Mutating a nanobody against a Sporomusaceae PIN domain protein

The nanobody covered a mostly helical surface of its target, a predicted nucleic acid-binding protein from Sporomusaceae that contains a PIN domain. The site combined hydrophobic valine, leucine and phenylalanine side chains with polar groups, including an aspartate and an arginine.

Target sequence: MRLWTYISTRFSHVALDTACFIYVFEDHPSYAGPVQELLQAINAGKIACTSSVLVFLECLVQPYKLENYSAAITCQRFLHLLNINYKAVDERIAVQAACLRATYNVKPMDAIHLATAIASGAKAFVTNDKELKRVANEIAVVILDDYCDEGHQ

Starting nanobody: QVQLQESGGGLVQAGGSLRLSCTVSGRIHSMSSMGWFRQAAGKGREFVAAMLWAIGRTYHTDSVKGRFTISKDSAKNTMYLQMNSLKPEDTAVYYCAHSNNIVDVRREEEYDNWGQGTQVTVSS

Modelled complex:
């Protein structure tokens, strides 16, 4: 089953973790295609999407480390051209992230991404980190690897 | 680098339709910009339409809005320009163009690779 087919029949609002954006920006051979289809649907208004503003932090580390300022500019343009609501981290999100960390022992950045998704009303969190399935009682966790073409593994 | 080949040009009566194809050799990078330009006899090359490959955002010059639709088939590495309600002023050689970056899609100097062009002739 293709990723977009699964999502479009179940959810009206999703959140994407940073890996989704990196796969497209870096043209990942397996995951760029499925995520591109989802991003095109988001841009067409077929589904709502919210992500943490921390996506900018995580996507720009590598370009800045390499002093590749052209890639950094391209990355920011890419993120700004998406019809995605990038939420700032406020006290409510920080407190909810603390609860998620305490309950599920997730890493701080993951907890902030998940808290942002939940606070924004997203019904699914799209990631490739299978460890995040343990928060499934809080929000549906969609693992990208489960929806890739098996002929291309 | 990518190589581009246009097809689908020809002679058509005013009010008619044509669909142009631009087939790309090799993989189109997710961050690519793809464009259509045209050049009428004795004139400079002008922007017609473009798309950002990863996100599907499209752009059209004002004179073709509502008449021309740009689309893609990623499995075939092909970009299309559906041209409806054609007018004699649409007569030109149509070129497809490619850049590996998200660029100002309306500026021809932003594109690195160009096809050879296909003639579209619209008779009165």
């Amino acid at each position: 089953m293709r990723l977009w087919t699964y999502i479009s029949t179940r959810f009206s609002h999703v959140a994407l973790d940073t890996a989704c954006f990196i796969y497209v920006f870096e043209d990942h051979p397996s995951y760029a295609g499925p995520v591109q289809e989802l991003l095109q649907a988001i841009n067409a208004g077929k589904i709502a999407c919210t992500s943490s503003v921390l996506v900018f932090l995580e996507c720009l580390v590598q370009p800045y480390k390499l002093e590749n300022y052209s890639a950094a500019i391209t990355c920011q343009r890419f993120l700004h051209l998406l019809n995605i609501n990038y939420k700032a981290v406020d006290e409510r999100i920080a407190v909810q992230a603390a609860c998620l960390r305490a309950t599920y022992n997730v890493k701080p950045m993951d907890a902030i991404h998940l808290a942002t998704a939940i606070a924004s009303g997203a019904k699914a969190f799209v990631t490739n980190d299978k460890e995040l399935k343990r928060v499934a009682n809080e929000i549906a966790v969609v693992i990208l690897d489960d929806y890739c073409d098996e002929g291309h593994q | 680098q990518v190589q581009l080949q246009e097809s689908g040009g020809g002679l058509v009566q005013a009010g008619g339709s044509l669909r142009l194809s631009c087939t790309v050799s090799g993989r189109i990078h997710s961050m690519s910009s793809m464009g259509w330009f045209r050049q009428a006899a004795g004139k400079g090359r002008e922007f017609v339409a473009a798309m950002l490959w990863a996100i599907g955002r499209t752009y059209h010059t004002d004179s073709v809005k509502g008449r021309f639709t740009i689309s893609k088939d990623s499995a075939k590495n092909t970009m299309y320009l559906q041209m409806n309600s054609l007018k004699p002023e649409d007569t030109a050689v149509y070129y497809c163009a490619h850049s590996n970056n998200i660029v100002d899609v309306r500026r021809e100097e932003e594109y690195d690779n160009w096809g050879q062009g296909t003639q579209v002739t619209v008779s009165s």

All structures and effects on binding described here were computed, not measured. Residues are numbered sequentially along each chain, without an antibody scheme.

At the start, the binder's CDR1 loop lay against target V24, F25, D27, Q36 and F78. CDR2 met target Q36, Q40, F78, L81 and L82, while CDR3 reached target R77, F78 and L81. Each design was made from, and compared with, the best sequence so far, called the parent sequence.

Design 1. S30->Y and M31->K in CDR1 gave a much poorer predicted binder. In the parent, S30 hydrogen-bonded to target D27 and Q36, and M31 rested against target V24, F25 and F78. The mutant could not be placed reliably on the target. Crowding by tyrosine and a lysine charge among hydrophobic groups were both plausible causes.

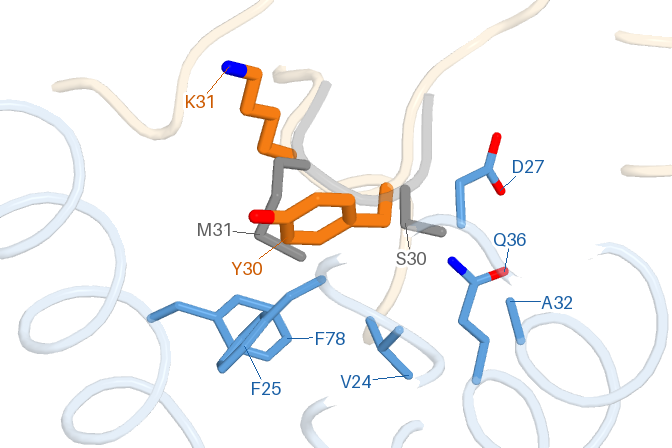
S30->Y and M31->K near target V24, F25, D27, Q36 and F78, with old side chains gray, new ones orange and target residues blue. Only one of the repeated predictions is pictured each time, with dashes for its possible hydrogen bonds; the text counts only contacts that most of the models share.

Design 2. With H29->R, L52->I, G56->N and R57->K, predicted binding was improved. N56 packed against target Q40, which glycine had hardly reached, and binder M31, N101 and I102 all gained contact with target T74. However, R29 only grazed target D27, position 52 stayed at the edge of target L81, and K57 lost the arginine's packing and hydrogen bond to that leucine. The gains may have outweighed the losses, though no single mutation could be credited. All four entered the parent sequence.

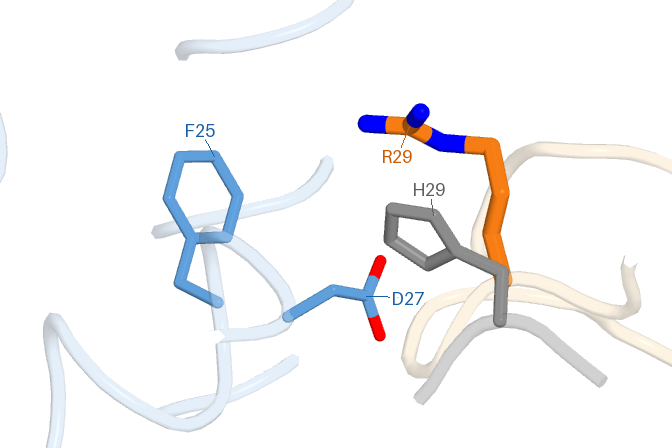
H29->R beside target F25 and D27.

Design 3. Y59->F alone was predicted to be advantageous and was carried forward. With or without its hydroxyl, this CDR2 ring only brushed target L81, so its own contacts did not explain the gain. Elsewhere, binder R29 formed a salt bridge with target D27, the backbone of binder I55 hydrogen-bonded to target N43, and binder K57 settled against target L81 as binder I102 left it. The benefit may have come from a shift in how the loops sat.

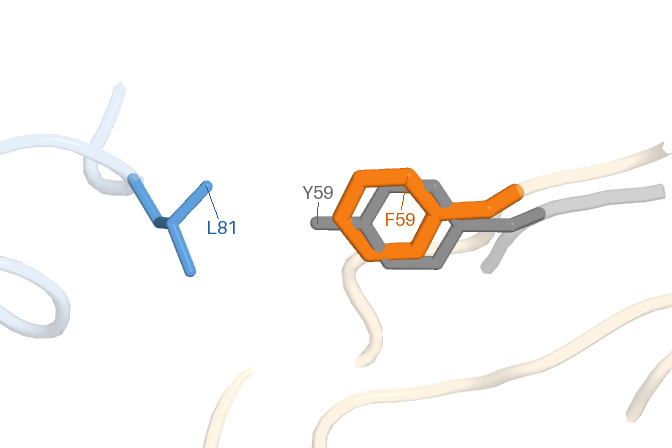
Y59->F beside target L81.

Design 4. Combining S30->A, I55->V, K57->L and F59->W greatly reduced predicted binding, and no dependable complex emerged. Alanine lacked the hydroxyl that S30 offered to target D27 and Q36. Valine, one carbon smaller than I55, may have filled less of the patch formed by target L39, F78, L81 and L82. The two mutations near target L81 could also have contributed.

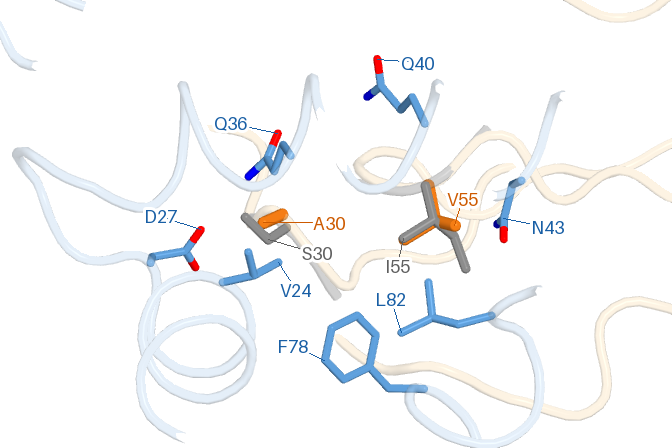
I55->V and S30->A overlaid on the parent's pose, near target D27, Q36, N43, F78 and L82.

Design 5. On its own, S30->Y was predicted to be severely damaging. Tyrosine kept the backbone hydrogen bond to target D27 but lost serine's side-chain bonds to target D27 and Q36 and its contact with target V24. It lay against target A32, G33 and Q36 instead, and binder I55 lost its bond to target N43. The site appeared to need a small polar side chain, which could by itself have accounted for design 1.

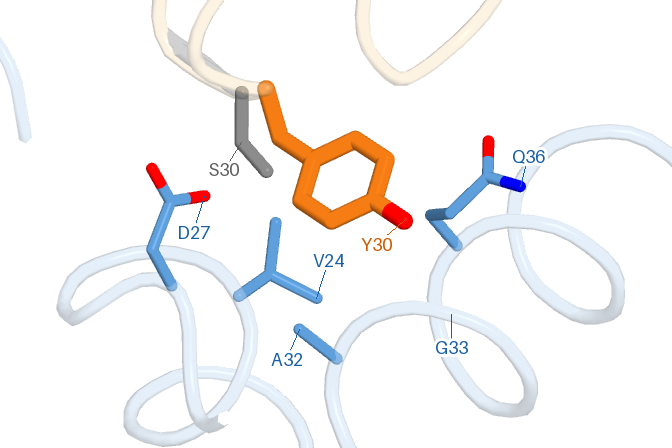
S30->Y among target V24, D27, A32, G33 and Q36.

Design 6. The mutations S30->T, N56->H, F59->T and D104->N produced a poorer predicted binder. Threonine retained a hydroxyl, but bonded to the backbone of target V24 in place of target D27 and Q36. H56 largely withdrew from target Q40, positions 59 and 104 lost their marginal contacts, and binder I102 lost its backbone bond to target R77. Similar chemistry at position 30 did not preserve the hydrogen bonds in this combination.

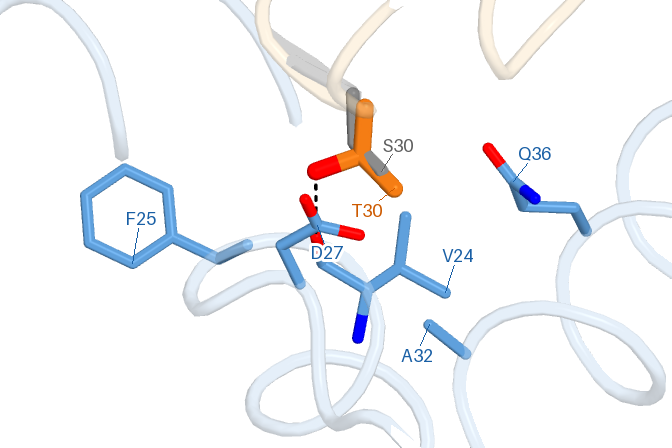
S30->T near target V24, D27 and Q36.

Design 7. After I55->P and N56->T in CDR2, predicted binding was sharply reduced, and the binder's position became uncertain. In the parent, I55 supplied both hydrophobic packing and a backbone bond to target N43, while N56 leaned on target Q40. Proline restricts the backbone and has no amide hydrogen, so it may have distorted the loop, although its effect was not separated from threonine's.

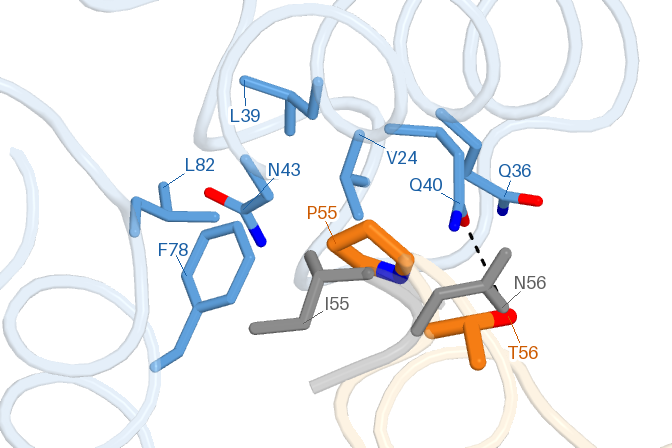
I55->P and N56->T near target L39, Q40, N43, F78 and L82.

Design 8. Pairing M31->V with N56->G was predicted to be highly damaging. Valine still met target V24, F25 and F78 but, unlike the longer methionine, did not reach target T74. Glycine gave up the packing against target Q40, and neighbouring binder I55 lost its contacts with target N43 and L81. Both mutations shortened side chains, and either could have loosened the fit.

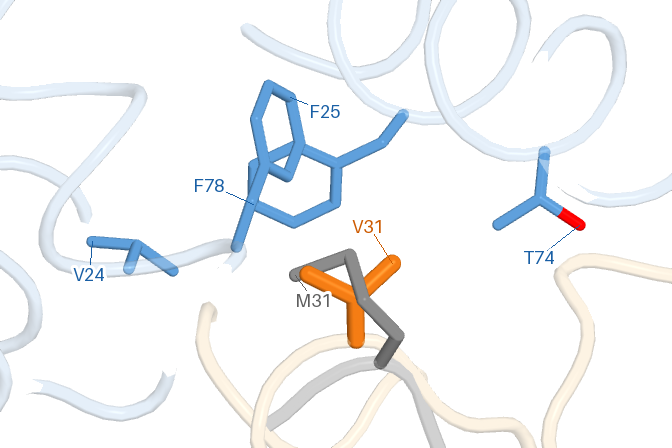
M31->V among target V24, F25, T74 and F78.

Design 9. The design carrying M31->L, F59->Y, I102->V and V103->I was a far poorer predicted binder. L31 lost methionine's contact with target V24, whereas V102 kept its partners, target T74, R77 and F78, and I103 stayed peripheral. CDR2 lost contacts with target Q40, N43 and L81. Because F59->Y reversed design 3, it probably bore part of the cost.

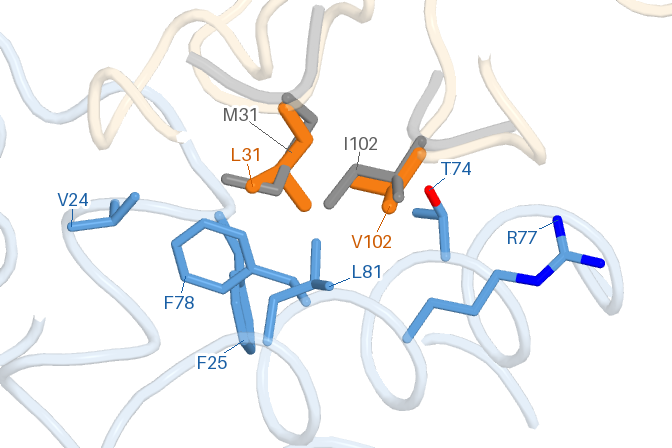
I102->V and M31->L near target V24, F25, T74, R77 and F78.

Design 10. With S30->A, I52->Q, N56->L and V103->R, predicted binding was strongly reduced. No trustworthy binding arrangement was found, leaving only the parent's contacts as clues. The S30 hydroxyl was again removed, a polar glutamine faced target L81, leucine replaced an amide beside target Q40, and a positive charge was placed near target R77. Any of these could have been a mismatch.

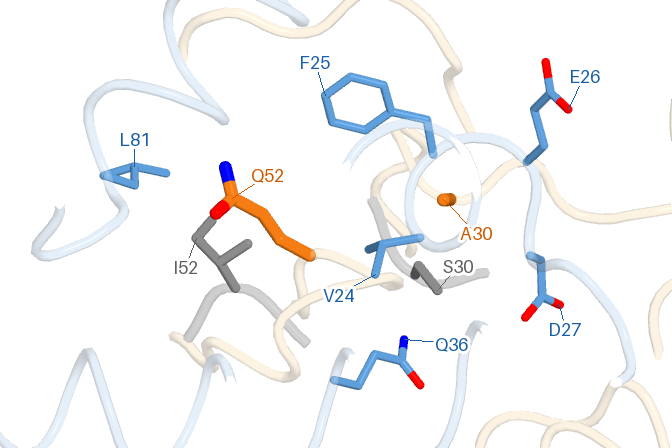
S30->A and I52->Q near target V24, D27, Q36 and L81.

Design 11. R27->K and R29->Y in CDR1 left predicted binding essentially unchanged, and the parent sequence was retained. Both binder arginines had formed salt bridges with target D27, and both bridges disappeared, while binder I102 regained target L81. These charge pairs apparently contributed little, as is common where water competes for charged groups.

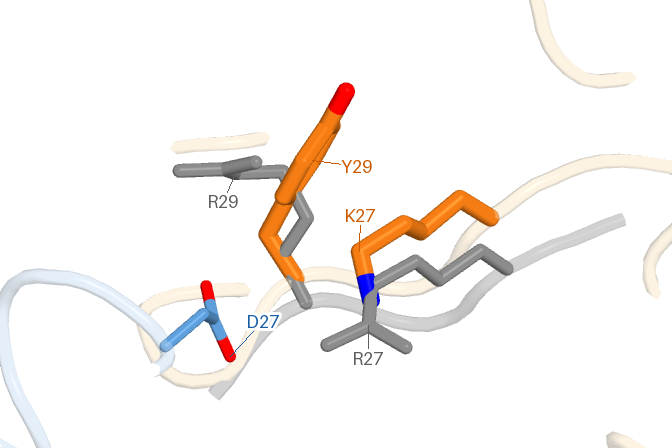
R29->Y and R27->K beside target D27.

Design 12. R27->K together with W53->F was predicted to be tolerated, but was not adopted. Lysine again failed to hold target D27. Position 53 remained peripheral, skimming target Q36 instead of Q40, and the backbone bond of binder A54 moved from target Q40 to Q36. One polar contact may simply have replaced another.

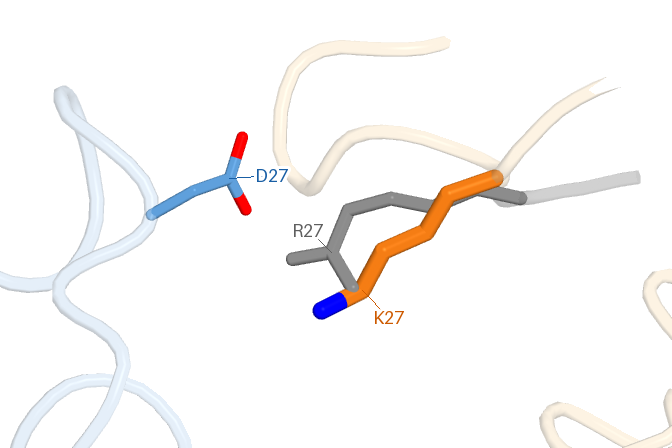
R27->K beside target D27.

Design 13. Introducing R29->K, I52->H, F59->I and V103->I reduced predicted binding. K29 lost the salt bridge to target D27, H52 still lay against target L81, I59 no longer reached it, and I103 only grazed target R77. Binder I55 lost target L39 and N43, and binder N56 lost target Q40. Since the salt bridge had been dispensable in design 11, the disturbed CDR2 seemed the likelier cause.

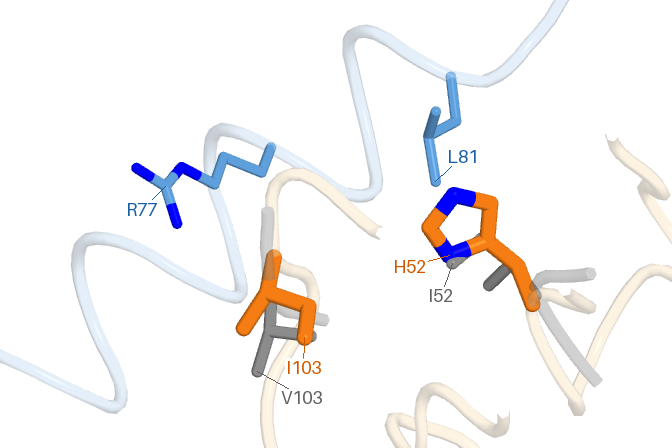
I52->H and V103->I near target R77 and L81.

Design 14. V103->I and R106->Y in CDR3 yielded a better predicted binder, which became the parent sequence. The larger I103 packed against target R77, which valine had only brushed. Binder S30 gained a bond to the backbone of target V24, while binder M31 lost contact with that residue. Position 106 made no lasting contact before or after. I103 had not packed this way in designs 9 and 13, so its fit seemed to depend on its surroundings, possibly including Y106.

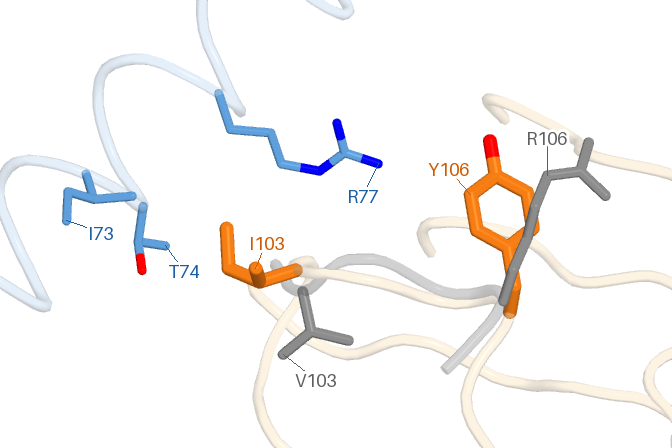
V103->I and R106->Y with target I73, T74 and R77.

Design 15. The pair S33->T and R107->K was predicted to be damaging. Neither position engaged the target in either design, so direct contacts offered no explanation. However, binder I103 no longer packed against target R77, and binder S30 lost its bond to target V24, suggesting an indirect effect on loop shape.

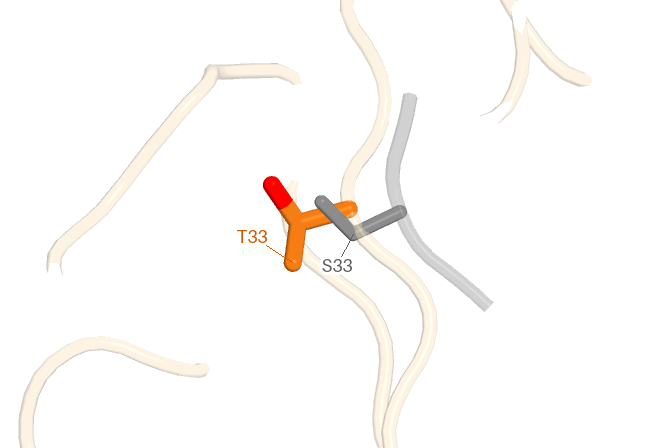
S33->T in the binder, with no target residue close enough to be drawn.

Design 16. S30->Y, M31->Y, K57->Y and I102->N made a much poorer predicted binder, with no well-defined placement on the target. S30->Y had already been costly alone. In addition, rigid rings replaced the flexible side chains of M31 and K57, and a polar asparagine replaced the isoleucine that had covered target T74, R77 and F78, probably a poor match for the phenylalanine.

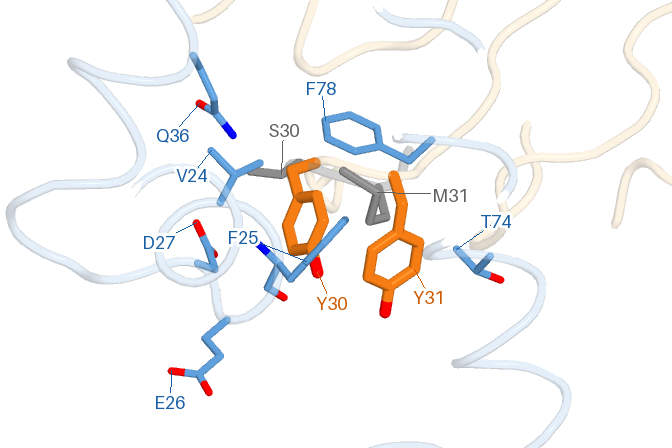
S30->Y and M31->Y near target V24, F25, D27, Q36, T74 and F78.

Design 17. With N101->S and D104->E, predicted binding was about unchanged, and the parent sequence stood. Neither CDR3 position held a stable target contact before or after. The mutations preserved polarity at one site and negative charge at the other, which probably left the loop undisturbed.

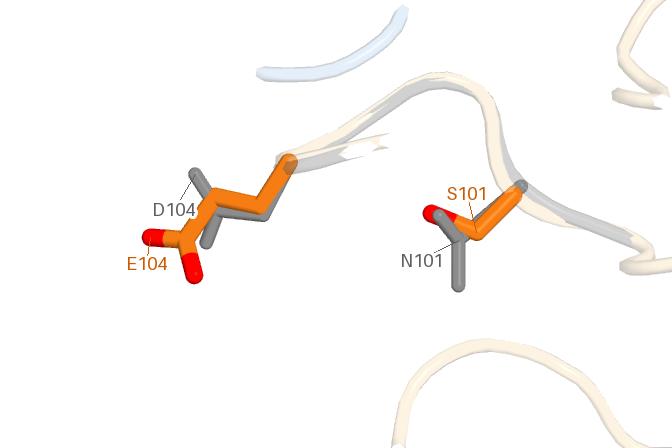
N101->S and D104->E in the binder, with no target residue close enough to be drawn.

Design 18. The set R29->K, I55->K, K57->H and I102->S was predicted to be very damaging, and the complex could not be modelled with confidence. In the parent, both isoleucines had rested on target F78. Lysine at 55 would have brought a charge into a hydrophobic patch, and serine at 102 would have removed most of that residue's packing surface. These seemed the likeliest causes, though neither was tested alone.

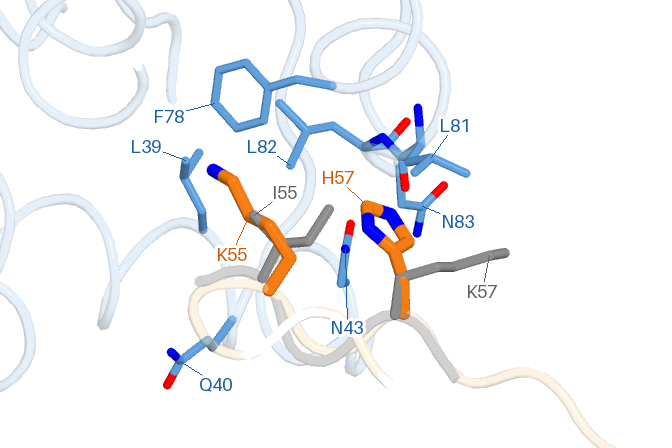
I55->K and K57->H overlaid on the parent's pose, near target L39, N43, F78, L81 and L82.

Design 14 was the best overall, a far better predicted binder than the starting nanobody, with a confidently modelled interface. It carried H29->R, L52->I, G56->N, R57->K, Y59->F, V103->I and R106->Y.

Final sequence: QVQLQESGGGLVQAGGSLRLSCTVSGRIRSMSSMGWFRQAAGKGREFVAAMIWAINKTFHTDSVKGRFTISKDSAKNTMYLQMNSLKPEDTAVYYCAHSNNIIDVYREEEYDNWGQGTQVTVSS

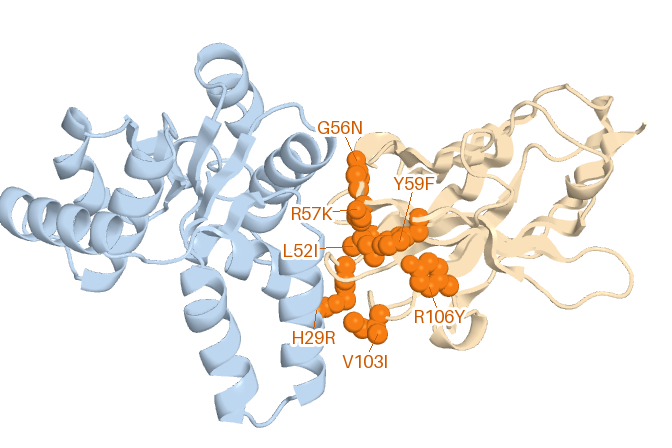
The final complex, with the target pale blue, the binder pale orange and side chains that differ from the start as orange spheres.

For this target, the predictions favored hydrophobic side chains from all three loops converging on target F78. Binder M31 also reached target F25 and T74, binder I55 covered target L39, L81 and L82, and binder I102 lay along target T74 and R77. Every design that replaced one of these three was a much poorer predicted binder, although each carried other mutations too. The clearest single preference was for serine at binder position 30, small enough to fit beside target V24 and able to hydrogen-bond to target D27 and Q36.

Around that core, the predictions favored asparagine at 56 against target Q40, phenylalanine over tyrosine at 59, and isoleucine at 103 paired with tyrosine at 106. The backbone bond from binder I55 to target N43 appeared with one predicted improvement and vanished in several poorer designs. Binder positions 27, 29, 53, 101 and 104 accepted some substitutions. The predictions argued against bulk or loss of the hydroxyl at 30, against charged, polar or shortened side chains at 31, 55 and 102, and against assuming that a conservative mutation away from the interface carries no cost.